Student: A lysine near the end of a helix stands out in this site on the target, a DUF1987 domain-containing protein from a Bacteroidota bacterium.

The target sequence is: MNPLSIKGTEDMPEVIMDKENGIFKVSGNSFSDDPISTFKPIFDWVDEYIKAPNSETVLEIKMNYMNTASSKQITELLMRFKKAEAASNVLVKWHYDKMDDDMKFDGETLKAVVQMNFDLLEY

The starting nanobody is: QVQLVESGGALVQPGGSLRLSCAASGFAVSLYTMRWYRQAPGKEREWVAGMTADEDVISYEDSVKGRFTISRDDARNTVYLQMNSLKPEDTAVYYCNVNIGRNYWGQGTQVTVSS

Computed backbone of the complex, before any changes:
């Protein structure tokens, strides 16, 4: 399965999805007014991954900024990874800056909703 | 308090069948992904089968596909593993598993396939 690598910009997140090396990371900024198009290649990749996932799947989320529409897409991403739970130990690592109360709150809210193994990690 | 209790393990001849049960308490099996693992002596625990809460994903390890079936009885809060066409390599302790913030395991039930 080929890795997915998307370089980040000020408006779009950096994405690394690499089954062979066990790297599943979304980071940076998401301000796009069309986040559905931004996230579609990621969803397509994850939909293939969950058919035969690694025994361990650690998804790292480290966002500096995201708008409400992007936040919905991150939630959808987590829900797609959750489907890997049939065959994989899935862990979400949500990284937030200690000075970013909004990102901490978003992480706490999402942890309560998704019912996944979910670590909130301050940096 | 989350608890899982496996039962139904036995000694059977090759080609035989068994149904394992996993009685759950402290949570509803219908709300979480449920899995079966097995561990042969001297080996690491390996995944066997899994079922998501809404049953939209049911998955099996390749060596058990077509022989094993995971199922669930929500009224009894119990998960099953129907094992058909058993082979000596299926000999192991079988565990059920749920992840609710962390992984929970039962004590396991021994399946031995031997002539």
């Amino acid at each position: 399965m080929n890795p997915l690598s998307i370089k980040g910009t000020e408006d779009m997140p950096e994405v690394i999805m690499d089954k062979e090396n066990g790297i599943f990371k979304v980071s940076g900024n998401s301000f796009s007014d069309d986040p559905i198009s931004t996230f579609k290649p990621i969803f397509d990749w994850v939909d293939e991954y969950i058919k035969a996932p690694n025994s361990e799947t650690v998804l790292e989320i480290k966002m500096n900024y995201m708008n409400t529409a992007s936040s919905k897409q991150i939630t959808e991403l987590l829900m797609r990874f959750k489907k890997a739970e049939a065959a994989s130990n899935v862990l979400v690592k949500w990284h937030y800056d200690k000075m970013d109360d909004d990102m901490k709150f978003d992480g706490e809210t999402l942890k309560a909703v998704v019912q996944m193994n979910f670590d909130l990690l301050e940096y | 308090q989350v608890q899982l209790v496996e039962s139904g393990g036995a000694l059977v001849q090759p080609g035989g069948s068994l149904r394992l049960s996993c009685a759950a308490s402290g949570f509803a099996v219908s709300l979480y992904t449920m899995r079966w693992y097995r561990q042969a002596p001297g080996k690491e625990r390996e995944w066997v089968a899994g079922m998501t809460a809404d049953e939209d994903v049911i998955s099996y390890e390749d060596s058990v596909k077509g022989r094993f079936t995971i199922s669930r009885d929500d009224a009894r809060n119990t998960v099953y593993l129907q094992m058909n066409s058993l082979k000596p390599e299926d000999t192991a302790v079988y565990y059920c598993n749920v992840n609710i913030g962390r992984n929970y395991w039962g004590q396991g039930t021994q399946v031995t396939v031997s002539s």

How do they meet?

Tutor: That lysine, target Lys83, forms a salt bridge with binder Asp56 and rests against binder Val57. The binder's Thr33, Arg35 and framework Trp47 engage the target from Glu85 to Asn89. Numbering is sequential along each chain, not by an antibody scheme. All structures and binding effects here are computed predictions, not laboratory measurements. Each step is compared with the reference, the best design so far.

Student: Binder Ser59, in CDR2, only grazes target Ala86. Judge the S59A variant: does binding drop?

Tutor: No, predicted binding holds steady. Alanine grazes Ala86 too, and the backbone of binder Gly101 gains a hydrogen bond to target Asn117. The serine hydroxyl seems dispensable here, but the reference stays unchanged.

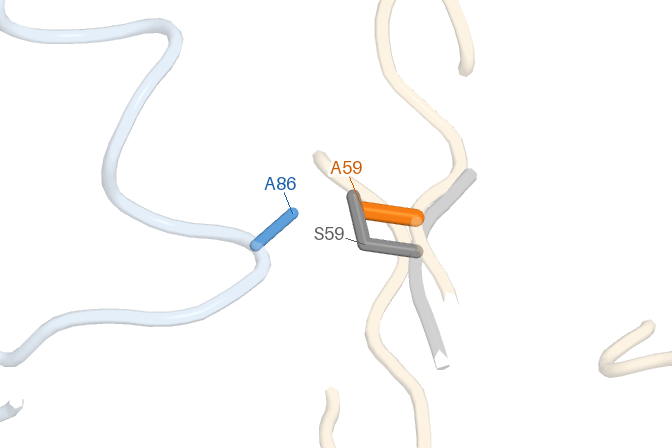
S59A beside target Ala86, with the old side chain gray, the new one orange and the target blue. These views use one predicted model apiece and draw its polar contacts as dashes; the text follows the consensus of the predictions, so the two can differ.

Student: Binder Arg35, in CDR1, hydrogen-bonds to target Asn89 and the backbone of Glu85 and Ser88, and lies against Ala86. Evaluate R35Y: better binder, worse binder, or equivalent?

Tutor: A far worse binder in the prediction, with no reliable placement on the target. Arginine's long, positive side chain suits the exposed carbonyls at a helix end, and a rigid tyrosine probably cannot reproduce those bonds.

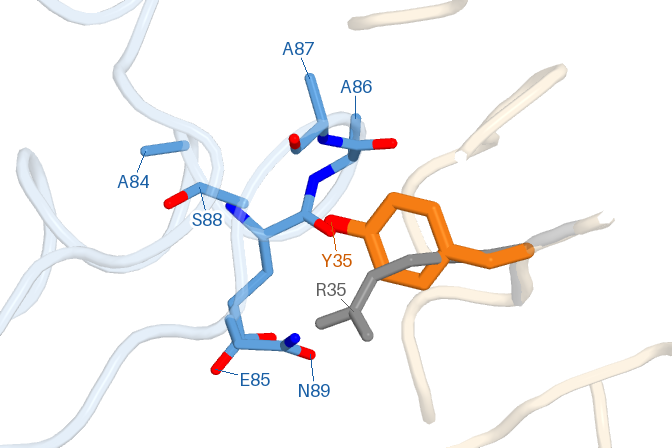
R35Y laid onto the reference pose, near target Glu85, Ala86, Ser88 and Asn89.

Student: Binder Asp56, in CDR2, has that salt bridge to target Lys83. D56Y: keep or toss, binding-wise?

Tutor: Either, as modelled binding is about the same, so Asp56 stays. Tyrosine leans on Lys83, while new hydrogen bonds join binder Asn99 to target Asn89 and the binder's Gly101 backbone to target Asn117. These may offset the lost charge pair.

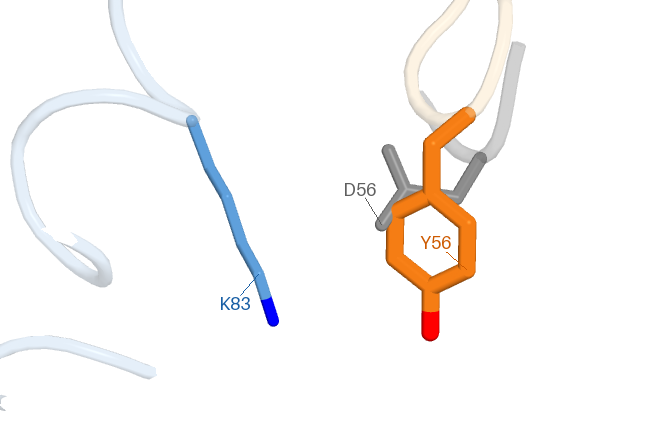
D56Y beside target Lys83.

Student: Binder Thr33, in CDR1, sits against target Glu85 and hydrogen-bonds to it. Would T33N disrupt binding?

Tutor: No, it greatly enhances predicted binding and becomes the reference. Asparagine keeps the Glu85 contacts and adds a hydrogen bond to the backbone of target Lys82. Binder Tyr32 now bonds to target Gln115. Target Lys83 loses binder Val57 but gains packing from Thr52 and a salt bridge from Asp54. The amide's extra reach probably helps seat the neighboring residues.

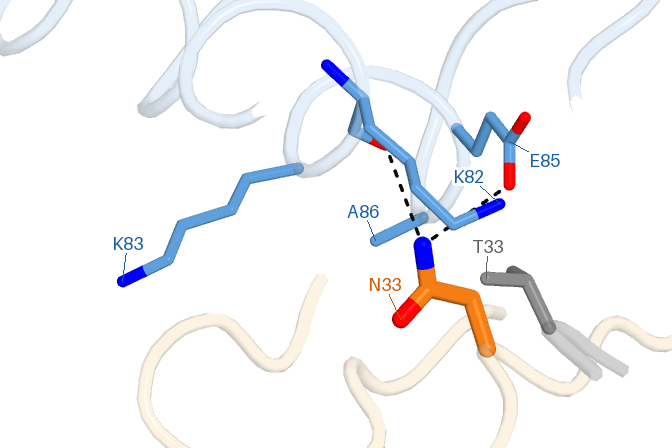
T33N with target Lys82, Lys83, Glu85 and Ala86.

Student: Binder Asn103, in CDR3, just brushes target Asn117. So if I introduce N103Q, does binding go down?

Tutor: Yes, it is predicted to drop, and the reference stands. Glutamine only skims target Asn89 and Asn117, and the backbone hydrogen bond between binder Gly101 and target Gln115 disappears. The longer side chain may nudge the loop out of position.

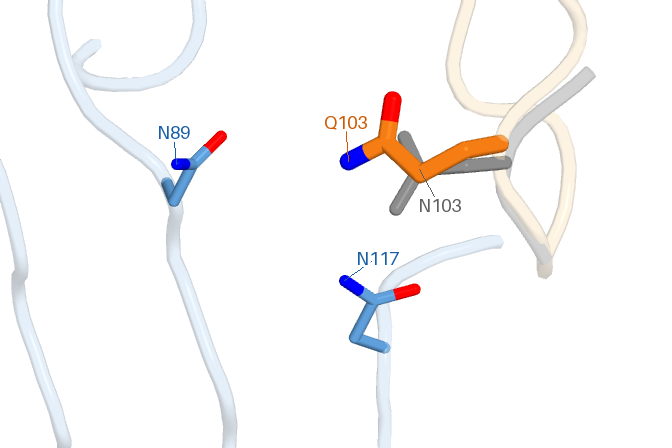
N103Q with target Asn89 and Asn117.

Student: Binder Gly50, in CDR2, makes faint contact with target Ala86. Judge G50Y: does binding drop?

Tutor: Yes, computed binding drops sharply, and no trustworthy complex emerges. Glycine probably leaves room for the target's helix end, which a large ring would crowd.

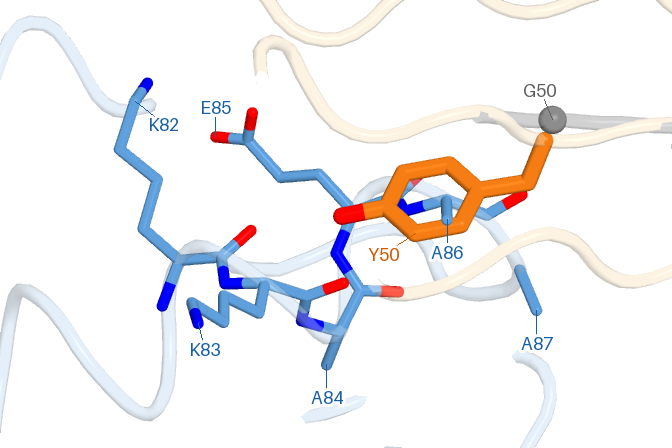
G50Y laid onto the reference pose, with target Lys82 through Ala87.

Student: Binder Arg35 holds the target's helix end, and binder Gly101 pairs backbone to backbone with target Gln115. Evaluate R35Q with G101S: better, worse, or equivalent?

Tutor: Far worse, by prediction, with no dependable pose. Glutamine lacks arginine's reach and charge, which could explain it, but the effects of these substitutions cannot be separated.

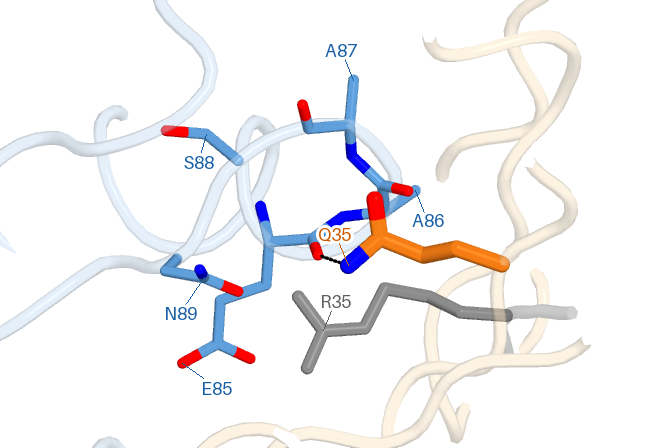
R35Q with target Glu85 through Asn89.

Student: Take those same binder residues, with the same contacts. R35Y with G101A: keep or toss?

Tutor: Toss; predicted binding worsens greatly, and the binder's placement is uncertain. R35Y alone has that effect on the starting design, so it may suffice here, and we learn little about the alanine.

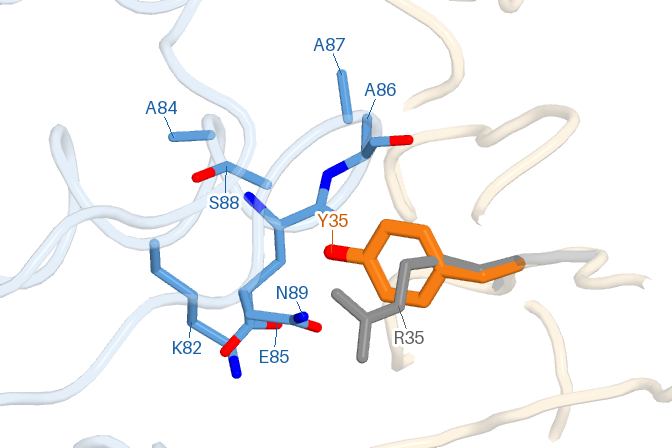
R35Y laid onto the reference pose, with target Lys82 and Ala84 through Asn89.

Student: Binder Asp54, in CDR2, forms a salt bridge with target Lys83. Would D54W disrupt binding?

Tutor: Yes, modelled binding is badly disrupted, with no convincing arrangement of the pair. Tryptophan removes the charge facing the lysine and adds considerable bulk, and either could be responsible.

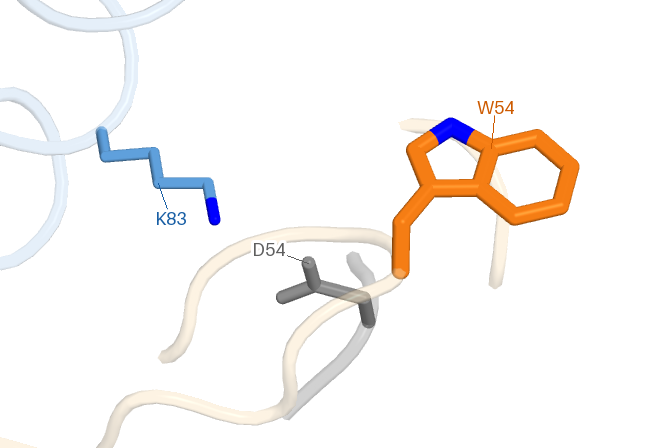
D54W laid onto the reference pose, beside target Lys83.

Student: Binder Gly101 still has its backbone bond to target Gln115, and binder Asn103 its light touch on target Asn117. If I introduce G101W with N103Q, does binding go down?

Tutor: No, it is predicted to go up, and both enter the reference. Trp101 keeps the backbone bond, lies against target Lys111, Ala112 and Gln115, and hydrogen-bonds to the Lys111 backbone. Gln103 bonds to target Asn89, though binder Asn99 loses a bond to target Asn117. Since N103Q alone is unfavorable, tryptophan likely drives the gain by covering helix surface that glycine leaves bare. Whether it needs the glutamine is untested.

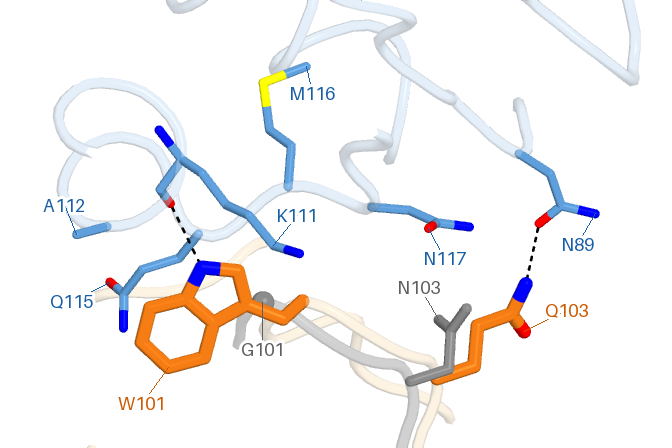
G101W and N103Q with target Asn89, Lys111, Ala112, Gln115 and Asn117.

Student: Binder Thr52, in CDR2, rests on target Lys83. Judge T52D: does binding drop?

Tutor: Yes, steeply, in the prediction. Aspartate keeps the packing and even makes a salt bridge with Lys83, but binder Trp101 loses its hydrogen bonds to target Lys111 and Gln115, and binder Gln103 its bond to target Asn89. More negative charge beside binder Asp54 and Asp56 may shift the nanobody at CDR3's expense.

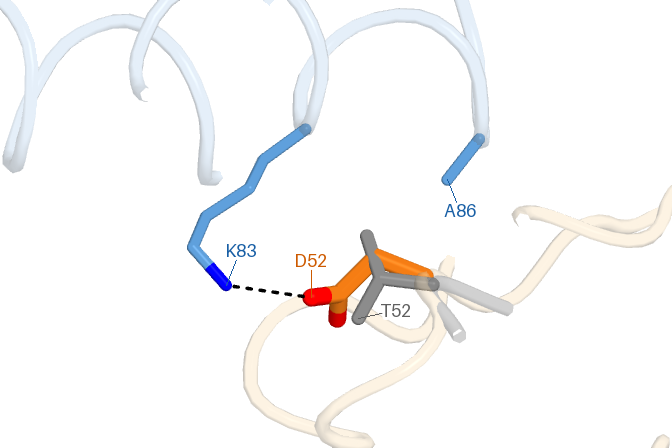
T52D with target Lys83 and Ala86.

Student: Binder Ser59 now sits just within reach of target Lys51 and Ala87. Evaluate S59D: better, worse, or equivalent?

Tutor: Far worse as computed, with no credible pose. The contacts don't explain this, since a nearby lysine might welcome an acid. Alanine is tolerated in the starting design, so perhaps the cost lies in partly burying a charge.

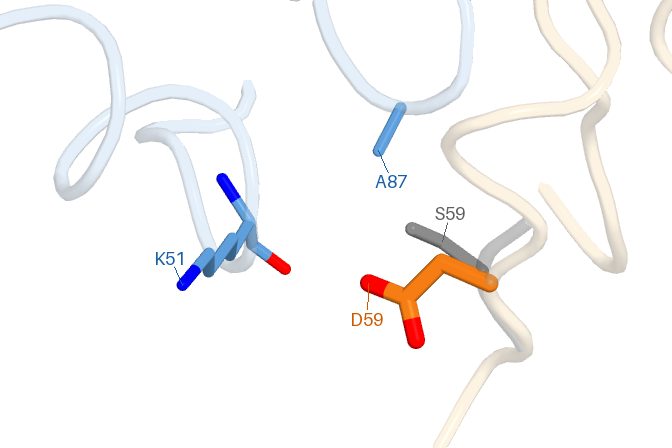
S59D laid onto the reference pose, with target Lys51 and Ala87.

Student: Binder Tyr32, in CDR1, presses against target Gln115 and hydrogen-bonds to it. Y32H: keep or toss?

Tutor: Keep; predicted binding improves, making this the reference. Histidine hardly reaches Gln115, so direct contacts don't account for the gain. Possibly a smaller ring fits better now that binder Trp101 also lies against that glutamine.

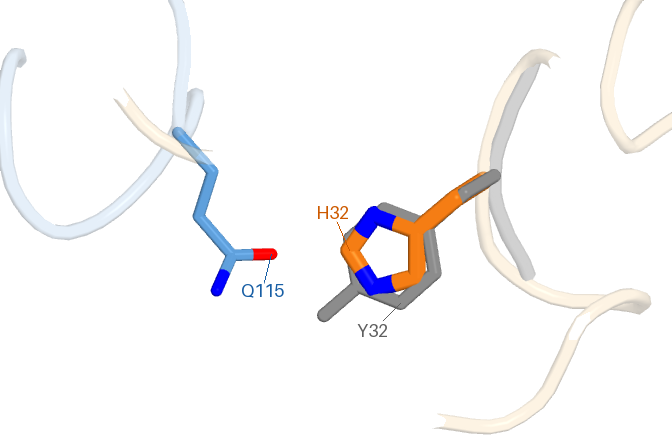
Y32H beside target Gln115.

Student: Binder Thr52 still leans on target Lys83. Would T52V disrupt binding?

Tutor: Yes, binding is expected to weaken, so threonine stays. Valine keeps the Lys83 contact, and binder Asn99 gains a hydrogen bond to target Glu85, so the contacts show no obvious loss. Valine has nearly threonine's shape, which suggests that the neutral hydroxyl matters in these polar surroundings.

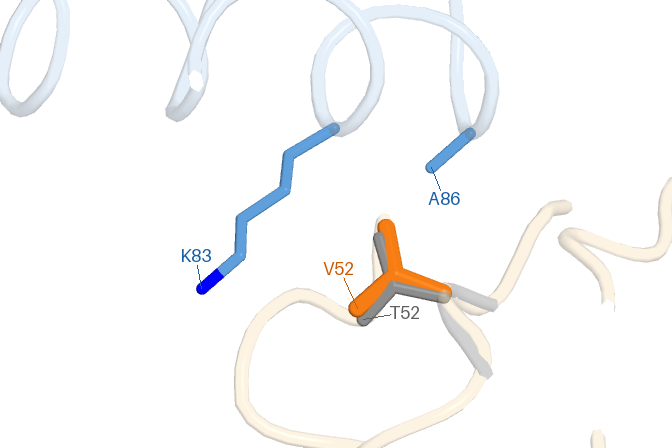
T52V with target Lys83 and Ala86.

Student: Binder Arg35 retains its contacts with target Glu85, Ala86, Ser88 and Asn89. If I introduce R35N, does binding go down?

Tutor: Yes, predicted binding falls a long way, and no pose is dependable. Asparagine can donate hydrogen bonds but is short and neutral. As with tyrosine and glutamine, the likely problem is losing arginine's combination of reach, charge and donors.

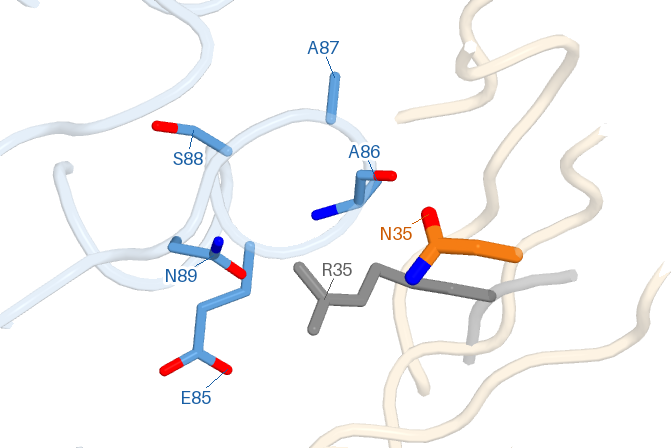
R35N with target Glu85 through Asn89.

Student: Binder Gly50 skims target Ala86, and binder Thr52 meets target Lys83. Judge G50K with T52F: does binding drop?

Tutor: Yes, modelled binding drops heavily, leaving no reliable complex. Both substitutions add bulk close to the helix, and the new lysine may repel target Lys83, but neither can be blamed alone.

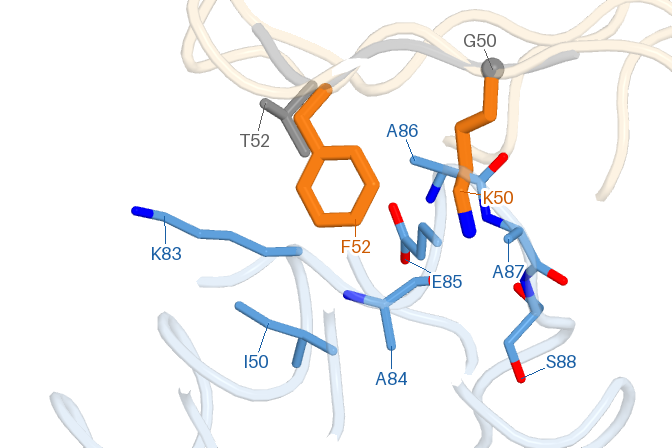
G50K and T52F laid onto the reference pose, with target Ile50 and Lys83 through Ser88.

Student: Which design is best overall?

Tutor: The one carrying Y32H, T33N, G101W and N103Q. It is predicted to bind far better than the start, with a confidently modelled interface.

Its sequence is: QVQLVESGGALVQPGGSLRLSCAASGFAVSLHNMRWYRQAPGKEREWVAGMTADEDVISYEDSVKGRFTISRDDARNTVYLQMNSLKPEDTAVYYCNVNIWRQYWGQGTQVTVSS

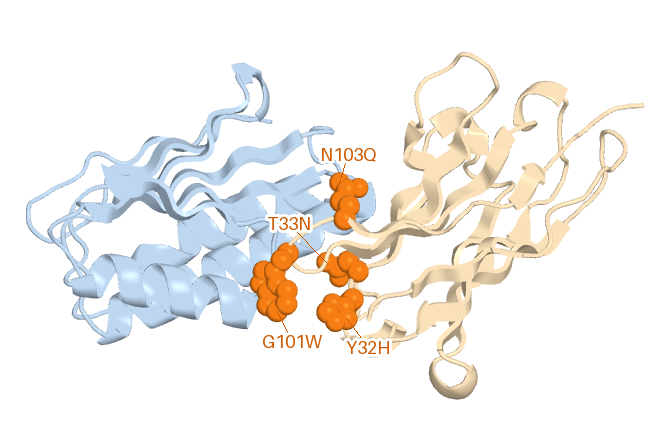
The whole final complex, with the target pale blue, the binder pale orange and side chains that differ from the start as orange spheres.

Student: What does this target want from a binder?

Tutor: The predictions favor hydrogen-bond donors around the target's helix end, from Lys82 to Asn89, supplied by binder Asn33, Arg35 and Trp47, though Trp47 is never varied. Around target Lys83, they favor a small, neutral, polar residue at binder position 52 and aspartate at 54, while 56 accepts aspartate or tyrosine. Against target Lys111, Ala112 and Gln115, they favor binder Trp101, a broad ring that can also donate a hydrogen bond. In its company, binder Gln103 reaches target Asn89, and histidine is preferred to tyrosine at binder position 32. Binder Val57 and Ile100 add packing on target Ile50 and Gln115, respectively.

On the binder, the predictions argue against replacing Arg35, adding bulk at 50 or 54, putting aspartate at 52 or 59, or trading Thr52 for valine. They also favor judging the whole interface, because a new salt bridge in one loop can come with lost hydrogen bonds in another.